# Mutating a minibinder against a VapC family toxin

The surface covered by the binder was a largely helical face of a type II toxin-antitoxin system VapC family toxin from Variovorax sp. KK3. It combined leucine, isoleucine, methionine and tyrosine side chains with charged and polar groups from the helices and their connecting loops.

Target sequence: MLDTDTLIYVYKRAGNCLARLGEHDDDDIAISSINLFELRFGIAKSTNRAQMEAYVNALRERYAILDFDEVASRHGAAIRAQLQSRGTPIGPYDILIAAVALAHDLTIVTRNTREFLRVPRLRVDNWHD

Starting binder sequence: GIEDLTIEEAFKFLFYLLSEKRELKRQGGKGAEELKIVEELLKEIIEYINDIMENDDDEEDFQ

A model of the two together, with the target as the first chain:
Amino acid sequence: MLDTDTLIYVYKRAGNCLARLGEHDDDDIAISSINLFELRFGIAKSTNRAQMEAYVNALRERYAILDFDEVASRHGAAIRAQLQSRGTPIGPYDILIAAVALAHDLTIVTRNTREFLRVPRLRVDNWHD
Amino acid sequence: GIEDLTIEEAFKFLFYLLSEKRELKRQGGKGAEELKIVEELLKEIIEYINDIMENDDDEEDFQ
């Protein structure tokens, strides 16, 4: 499952993200609706909306979109409680993203590995470096 | 050709070519000629996207 930063690196052709994307079957790639929300917020702030929307349309045509659903809500609540009790919080949207990834038993692909690795049982990879 | 693609068609073609490259690599030596063609097309489509986006200052996109 591709985090927002990884999706932006693919858009910008930065690091190794585009090449690494090509190493995976399309059916093994997923994007959460939370990550789409973050990309669309960037579009709403931008003067290059048409170009950025074209990229999002191309992603949505080829890759699975996963929603934050009832199963993900159970994972998200547990993550938040565990991290709060440890005094190691992560961002509120990162909790929701991690919850979707756990609900589908997916690896999160991100450059923000330090925060996501705080989430118990979550697999994390970095395609940029 | 590639120069006639809209930016949306170009991104779609980019992702298609990545999928084709992966499939041809699985075929090994059987797909070697086709793989070279796909790799050349990938280079061309990336250059085309870069040229379009450099005219629009894309480095600030999604910031």

The 63-residue binder met this face with two helices and a C-terminal loop. All structures and outcomes were computed rather than measured, with each effect judged by comparing predicted interfaces. Each variant was built on the best design so far, called the incumbent.

1. L18F/N50Y/D56N changed both binder helices. Leu18 had rested against target Leu18 and Gly22, Asn50 had hydrogen-bonded to target Arg13, and Asp56 had grazed target Asn48 and Gln51. The variant was predicted to bind more tightly than the starting design and became the incumbent. Phe18 kept the same partners, while Asn56 hydrogen-bonded to target Gln51. Tyr50 lay against target Arg13 and Leu18 and bonded to the backbone of target Val10. Tyrosine's pairing of a broad ring with a hydroxyl may have suited this partly polar site, although no mutation was tested alone.

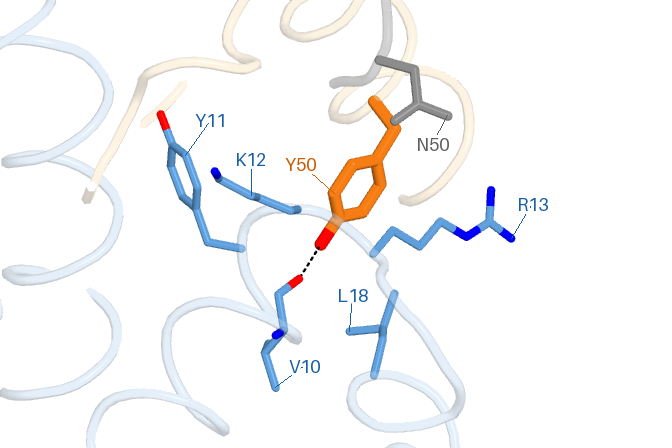
N50Y is shown with the old side chain in gray, the new one in orange, and target Val10, Tyr11, Lys12, Arg13 and Leu18 in blue. The close-ups each come from a single predicted structure, whose polar contacts are dashed; a bond that most other predictions lack is treated as absent in the text.

2. F18Q/N56Y/D61F replaced the binder's ring on target Leu18 and Gly22, its amide bonded to target Gln51, and Asp61, which had hydrogen-bonded to target Tyr11, Asn48 and, through its backbone, Lys12. The mutations left the predicted hold far looser than the incumbent's. Gln18 bonded to the backbone of target Leu18, Tyr56 leaned on target Asn48 and Gln51, and Phe61 lay against target Gly42, Ile43 and Met52. The new packing probably could not replace the aspartate's polar network.

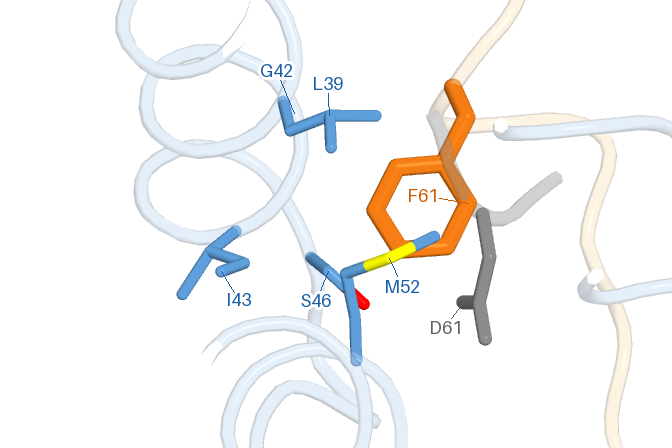
D61F is shown near target Leu39, Gly42, Ile43 and Met52, with the old binder laid onto the new pose.

3. F18I/D61S again exchanged the ring over target Leu18 and Gly22 and the aspartate bonded to target Tyr11 and Asn48. The variant was dropped, as it was predicted to bind worse. Ile18 reached only target Gly22, and Ser61 merely brushed target Ser46 and Met52. Both replacements may have been too short to reach the old partners.

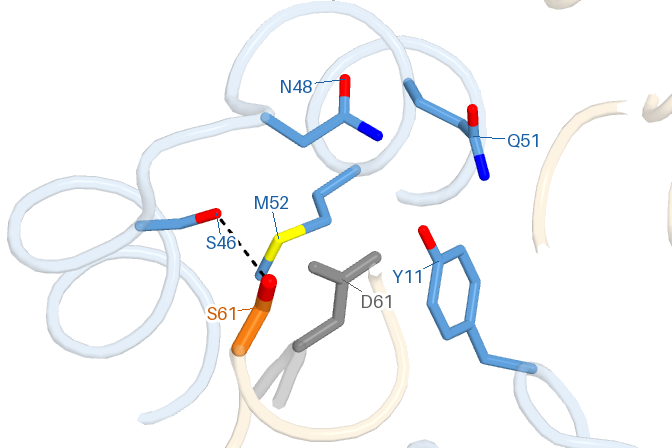
D61S is shown with target Tyr11, Ser46, Asn48, Gln51 and Met52.

4. Y50I/D58L replaced Tyr50, which had contacted target Val10, Arg13 and Leu18, and Asp58, then hydrogen-bonded to target Gln51. This variant was predicted to bind far less tightly than the incumbent. Ile50 retained only target Arg13, and Leu58 hardly reached target Asn48. Neither aliphatic side chain could form a hydrogen bond, and neither seemed to offer much packing in return.

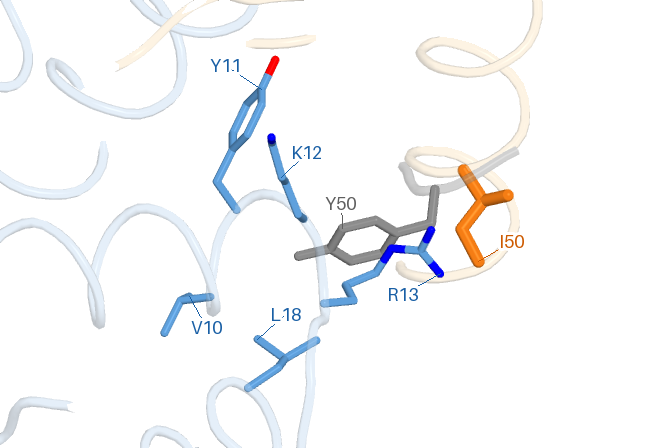
Y50I is shown with target Val10, Tyr11, Lys12, Arg13 and Leu18.

5. R26V/D58A removed two binder charges: Arg26 had formed a salt bridge with target Asp25, and Asp58 a hydrogen bond with target Gln51. The pair tightened the modelled hold and was carried forward. Val26 had no stable partner, and Ala58 only skimmed the target. Elsewhere, Phe18 gained packing against target Leu21, and Tyr50 against target Tyr11. The mutated residues' own contacts did not explain the gain, though smaller side chains may have let those rings settle closer.

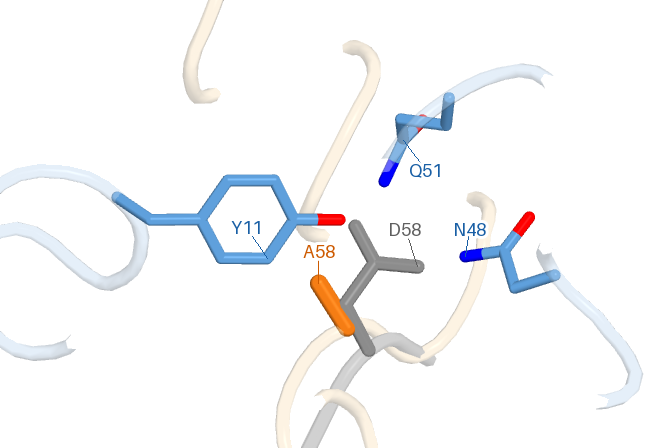
D58A is shown with target Tyr11, Asn48 and Gln51.

6. F15Q/F62D put polar groups in place of two binder rings. Phe15 had sat among target Leu21, Tyr55, Ala58, Leu59, Arg62 and Tyr63, and Phe62 among target Ile8, Tyr11, Leu39, Ile43 and Met52. The variant was dropped, with far worse predicted binding. It could not be placed reliably on the target, so its contacts were unknown. Burying an amide or a charge in these largely hydrophobic pockets was probably costly.

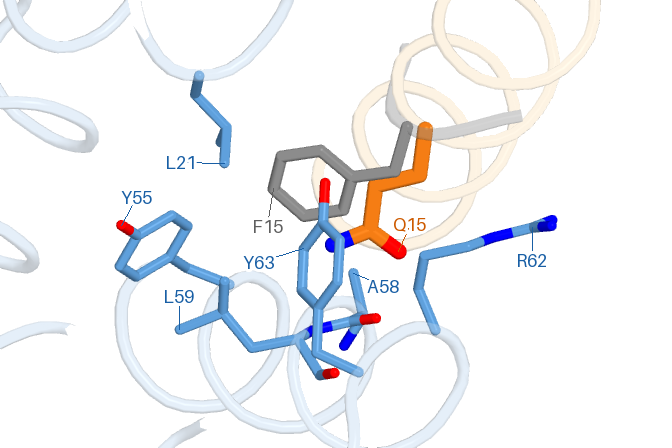
F15Q is shown among target Leu21, Tyr55, Ala58, Leu59, Arg62 and Tyr63, with the variant laid onto the earlier design's pose.

7. I7M/F62N changed Ile7, which had touched target Gln51, and Phe62, in the pocket around target Leu39 and Ile43. The variant was computed to bind far less tightly than the incumbent. Met7 grazed target Gln51 and Ala54, Asn62 found no lasting contact, and the backbone of binder Glu59 lost its bond to target Lys12. Emptying the pocket may have unsettled the neighbouring stretch of binder loop.

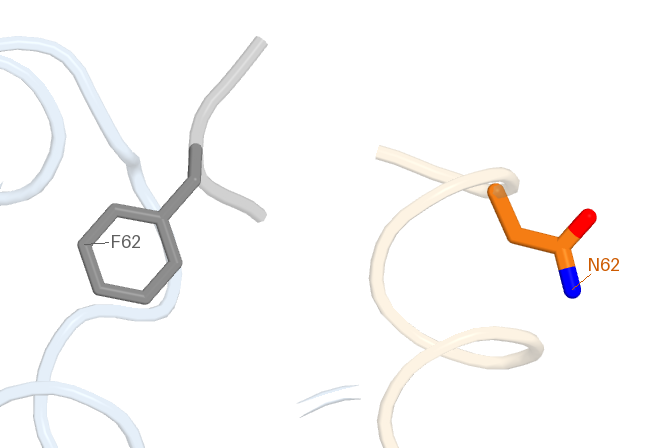
F62N is shown with the old binder laid onto the new pose and no target residue close enough to draw.

8. S19W/N56I/F62I altered Ser19 and Asn56, hydrogen-bonded to target Asp26 and Gln51 respectively, along with the pocket-filling Phe62. These mutations left the predicted hold far looser. Binder Trp19 and Ile56 touched the same partners without the hydrogen bonds, and Ile62 made no consistent contact. Hydrophobicity alone thus seemed insufficient at position 62, where a ring's reach and shape may have mattered.

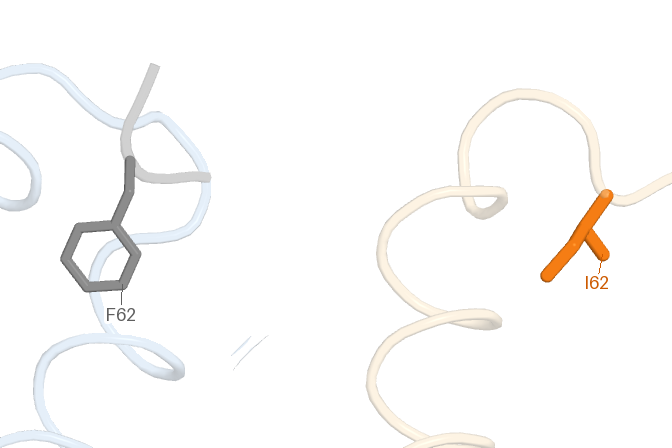
F62I is shown with the old binder laid onto the new pose and no target residue within drawing distance.

9. Y16R/R22F changed the binder's first helix. Tyr16 had brushed target Arg62, while Arg22 had lain along target Glu23 and His24 and formed a salt bridge with target Asp25. The variant was dropped, being expected to bind far worse. No dependable binding position emerged. Losing the salt bridge or placing a positive charge near target Arg62 could have contributed, but there were no contacts to check either idea against.

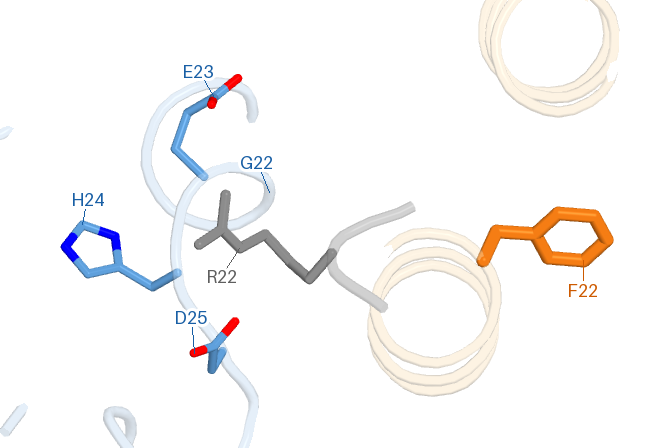
R22F is shown beside target Gly22, Glu23, His24 and Asp25, with the variant laid onto the earlier design's pose.

10. F11Y/I46V/F62W changed Phe11, which had packed against target Tyr11 and Tyr55, Ile46, against target Arg13 and Leu18, and Phe62 in its pocket. The variant was predicted to bind far less tightly than the incumbent. Yet binder Tyr11 added a hydrogen bond to target Gln51, Val46 kept both partners, and Trp62 contacted more of the pocket and bonded to the backbone of target Leu39. Although Phe18 lost target Leu21, the contacts did not explain so large a decline.

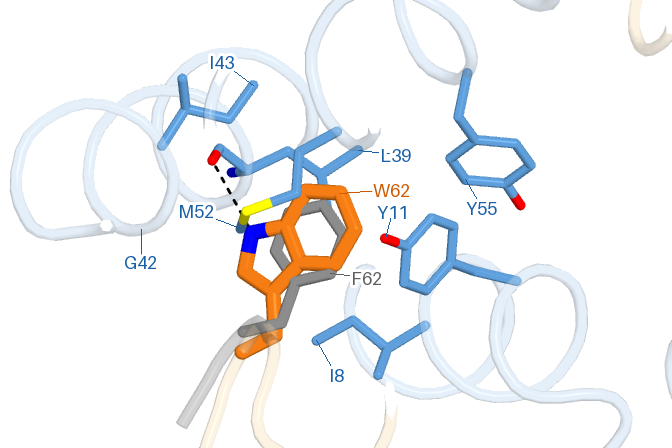
F62W is shown with target Ile8, Tyr11, Leu39, Gly42, Ile43, Met52 and Tyr55.

11. Y16I/A58Q replaced two lightly engaged binder residues, Tyr16 near target Arg62 and Ala58 near target Tyr11, Lys12, Asn48 and Gln51. The pair left the computed hold far looser. Both new side chains still only skimmed those neighbours, but binder Ile7, Phe18 and Tyr50 lost packing against target Gln51, Leu21 and Tyr11, respectively. Added bulk at position 58 may have shifted the binder, though losing Tyr16 could also have mattered.

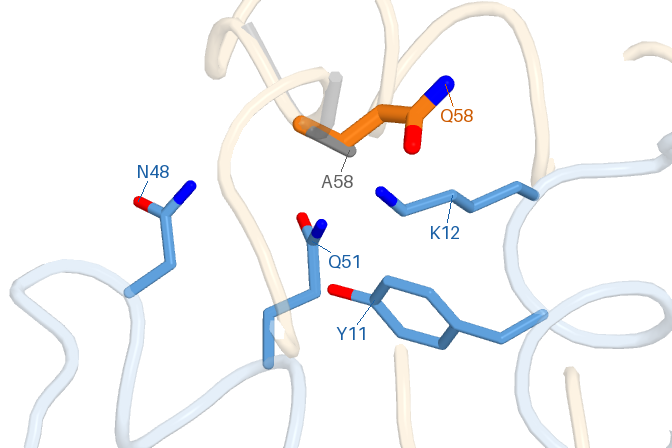
A58Q is shown with target Tyr11, Lys12, Asn48 and Gln51.

12. F18Y/R22M changed Phe18, lying over target Leu18, Leu21 and Gly22, and Arg22, paired with target Asp25. Predicted binding showed no real gain or loss, so the incumbent stayed. Tyr18 preserved the packing and added a bond to the backbone of target Leu18. Met22 lay along target Glu23, His24 and Asp25 without a salt bridge. A long, flexible chain may have done much of arginine's work, or the two mutations may have offset each other.

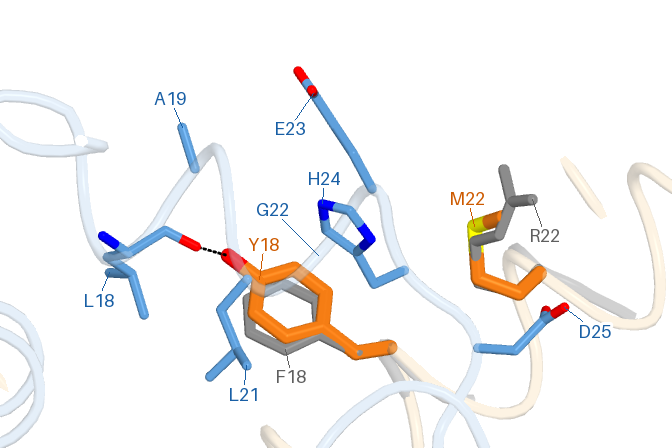
F18Y and R22M are shown with target Leu18, Leu21, Gly22, Glu23, His24 and Asp25.

13. M53L/F62W replaced Met53, which had touched target Tyr11, and Phe62, among target Ile8, Tyr11, Leu39, Ile43 and Met52. The variant was predicted to bind more tightly and became the incumbent. Leu53 touched target Tyr11 and Gln51. Trp62 kept the old partners, added target Gly42, Tyr55 and Val56, and bonded to the backbone of target Leu39. The larger indole, with its NH donor, plausibly suited the pocket, though Leu53 may have shared the credit. In hindsight, variant 10 probably suffered from F11Y, I46V or their combination with tryptophan.

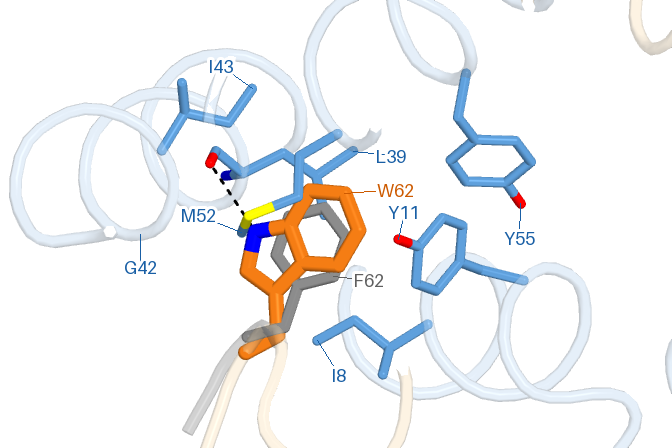
F62W is shown among target Ile8, Tyr11, Leu39, Gly42, Ile43, Met52 and Tyr55.

14. F18D/D61S changed the ring covering target Leu18, Leu21 and Gly22, and Asp61, whose hydrogen bonds now reached target Gln51 as well as Tyr11, Lys12 and Asn48. The mutations left the modelled hold far looser. Asp18 touched only target Gly22, and Ser61 made glancing contacts with none of those bonds. A carboxylate probably suited the leucine patch poorly, and serine again seemed unable to stand in for aspartate.

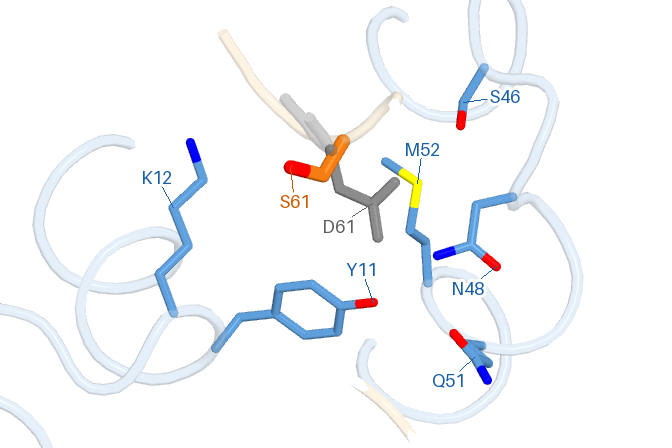
D61S is shown with target Tyr11, Lys12, Ser46, Asn48, Gln51 and Met52.

15. V26R/K36A changed binder Val26 and Lys36, neither of which had a regular target partner. The variant was neither better nor worse in predicted binding and was not kept. Arg26 restored the salt bridge to target Asp25, while Ala36 stayed out of contact. That bridge apparently added little, perhaps because water competes well for exposed charges. This pointed to D58A as the likelier source of the gain in variant 5.

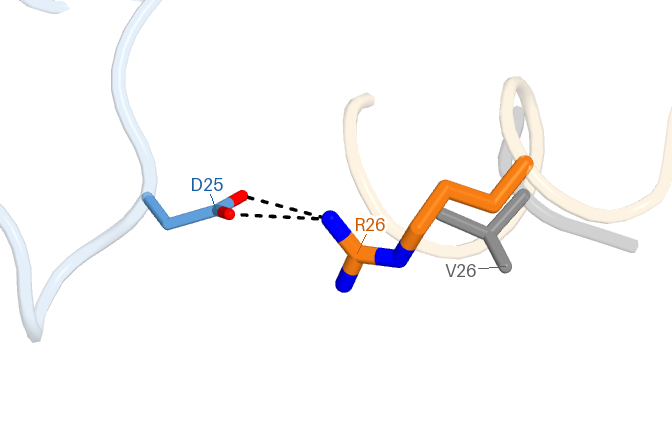
V26R is shown with target Asp25.

16. I7L/S19A replaced Ile7, by then only brushing target Ala54, and Ser19, hydrogen-bonded to target Asp26. The variant was expected to bind about as tightly as the incumbent, which remained in place. Leu7 rested against target Gln51 and Ala54, while Ala19 gave up the hydrogen bond. Either both contacts were minor or their effects cancelled.

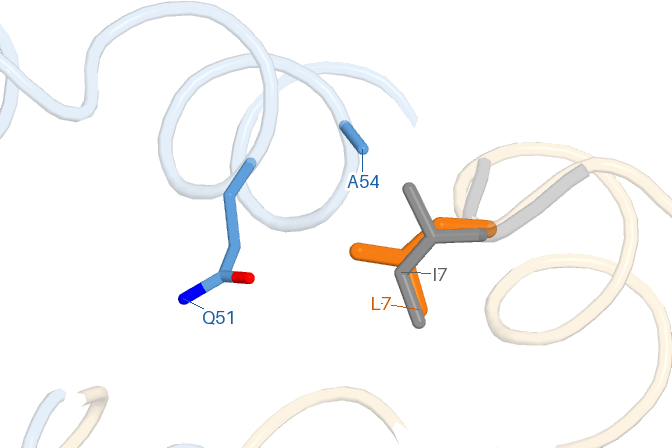
I7L is shown with target Gln51 and Ala54.

17. E8D/R22K/Y50A shortened three binder side chains. Glu8 had touched target Ala54 and bonded to target Asn57. Arg22 had bonded to the backbones of target Gly22 and His24 and paired with target Asp25 and Asp26. Tyr50 had contacted target Val10, Tyr11, Arg13 and Leu18. The mutations left the predicted hold far looser. Binder Asp8, Lys22 and Ala50 retained only packing against target Ala54, Asp25 and Arg13, respectively. Preserving charge had not preserved the polar bonds, and losing the ring probably added to the cost.

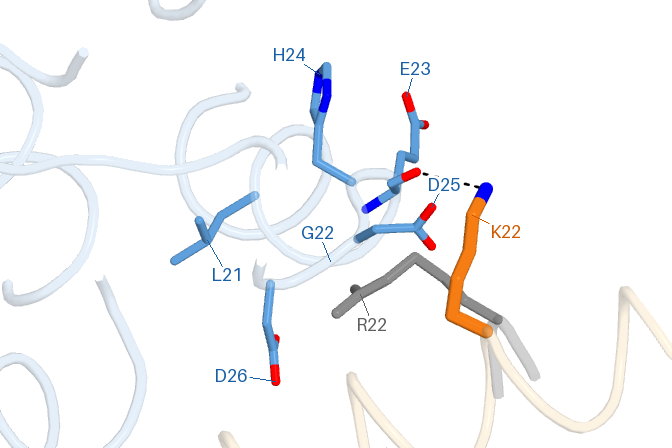
R22K is shown with target Leu21, Gly22, Glu23, His24, Asp25 and Asp26.

The best design overall was variant 13, which carried L18F/R26V/N50Y/M53L/D56N/D58A/F62W. It had a confidently modelled interface and was predicted to bind far more tightly than the starting design.

Final binder sequence: GIEDLTIEEAFKFLFYLFSEKRELKVQGGKGAEELKIVEELLKEIIEYIYDILENNDAEEDWQ

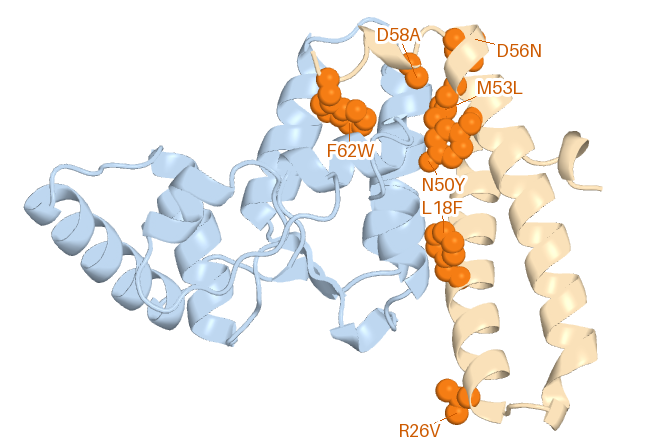
The final complex is shown with the target in pale blue, the binder in pale orange, and side chains that differ from the start as orange spheres.

The predictions favored a binder anchored by aromatic side chains, although mutations always came in groups and preferences at single positions remained inferences. On the first helix, Phe11 lay against target Tyr11 and Tyr55, Phe15 filled the pocket around target Leu59, and phenylalanine or tyrosine at position 18 covered target Leu18, Leu21 and Gly22. On the second, Tyr50 combined packing with a bond to the target backbone. In the loop, position 62 called for a large ring in the pocket around target Leu39, and the best result paired tryptophan there with binder Leu53.

Around these anchors, the predictions favored binder Asp61 for its hydrogen-bond network, Asn56 beside target Gln51, a small residue at position 58, and arginine or possibly methionine at position 22, near target Asp25. Binder positions 7, 19, 26 and 36 appeared to tolerate some change. The predictions disfavored variants with nonaromatic residues at binder positions 15, 18, 50 or 62, or with Asp61 replaced. They also gave reason to avoid bulk at position 58, the loss of binder Tyr16, and the seemingly conservative pair F11Y/I46V.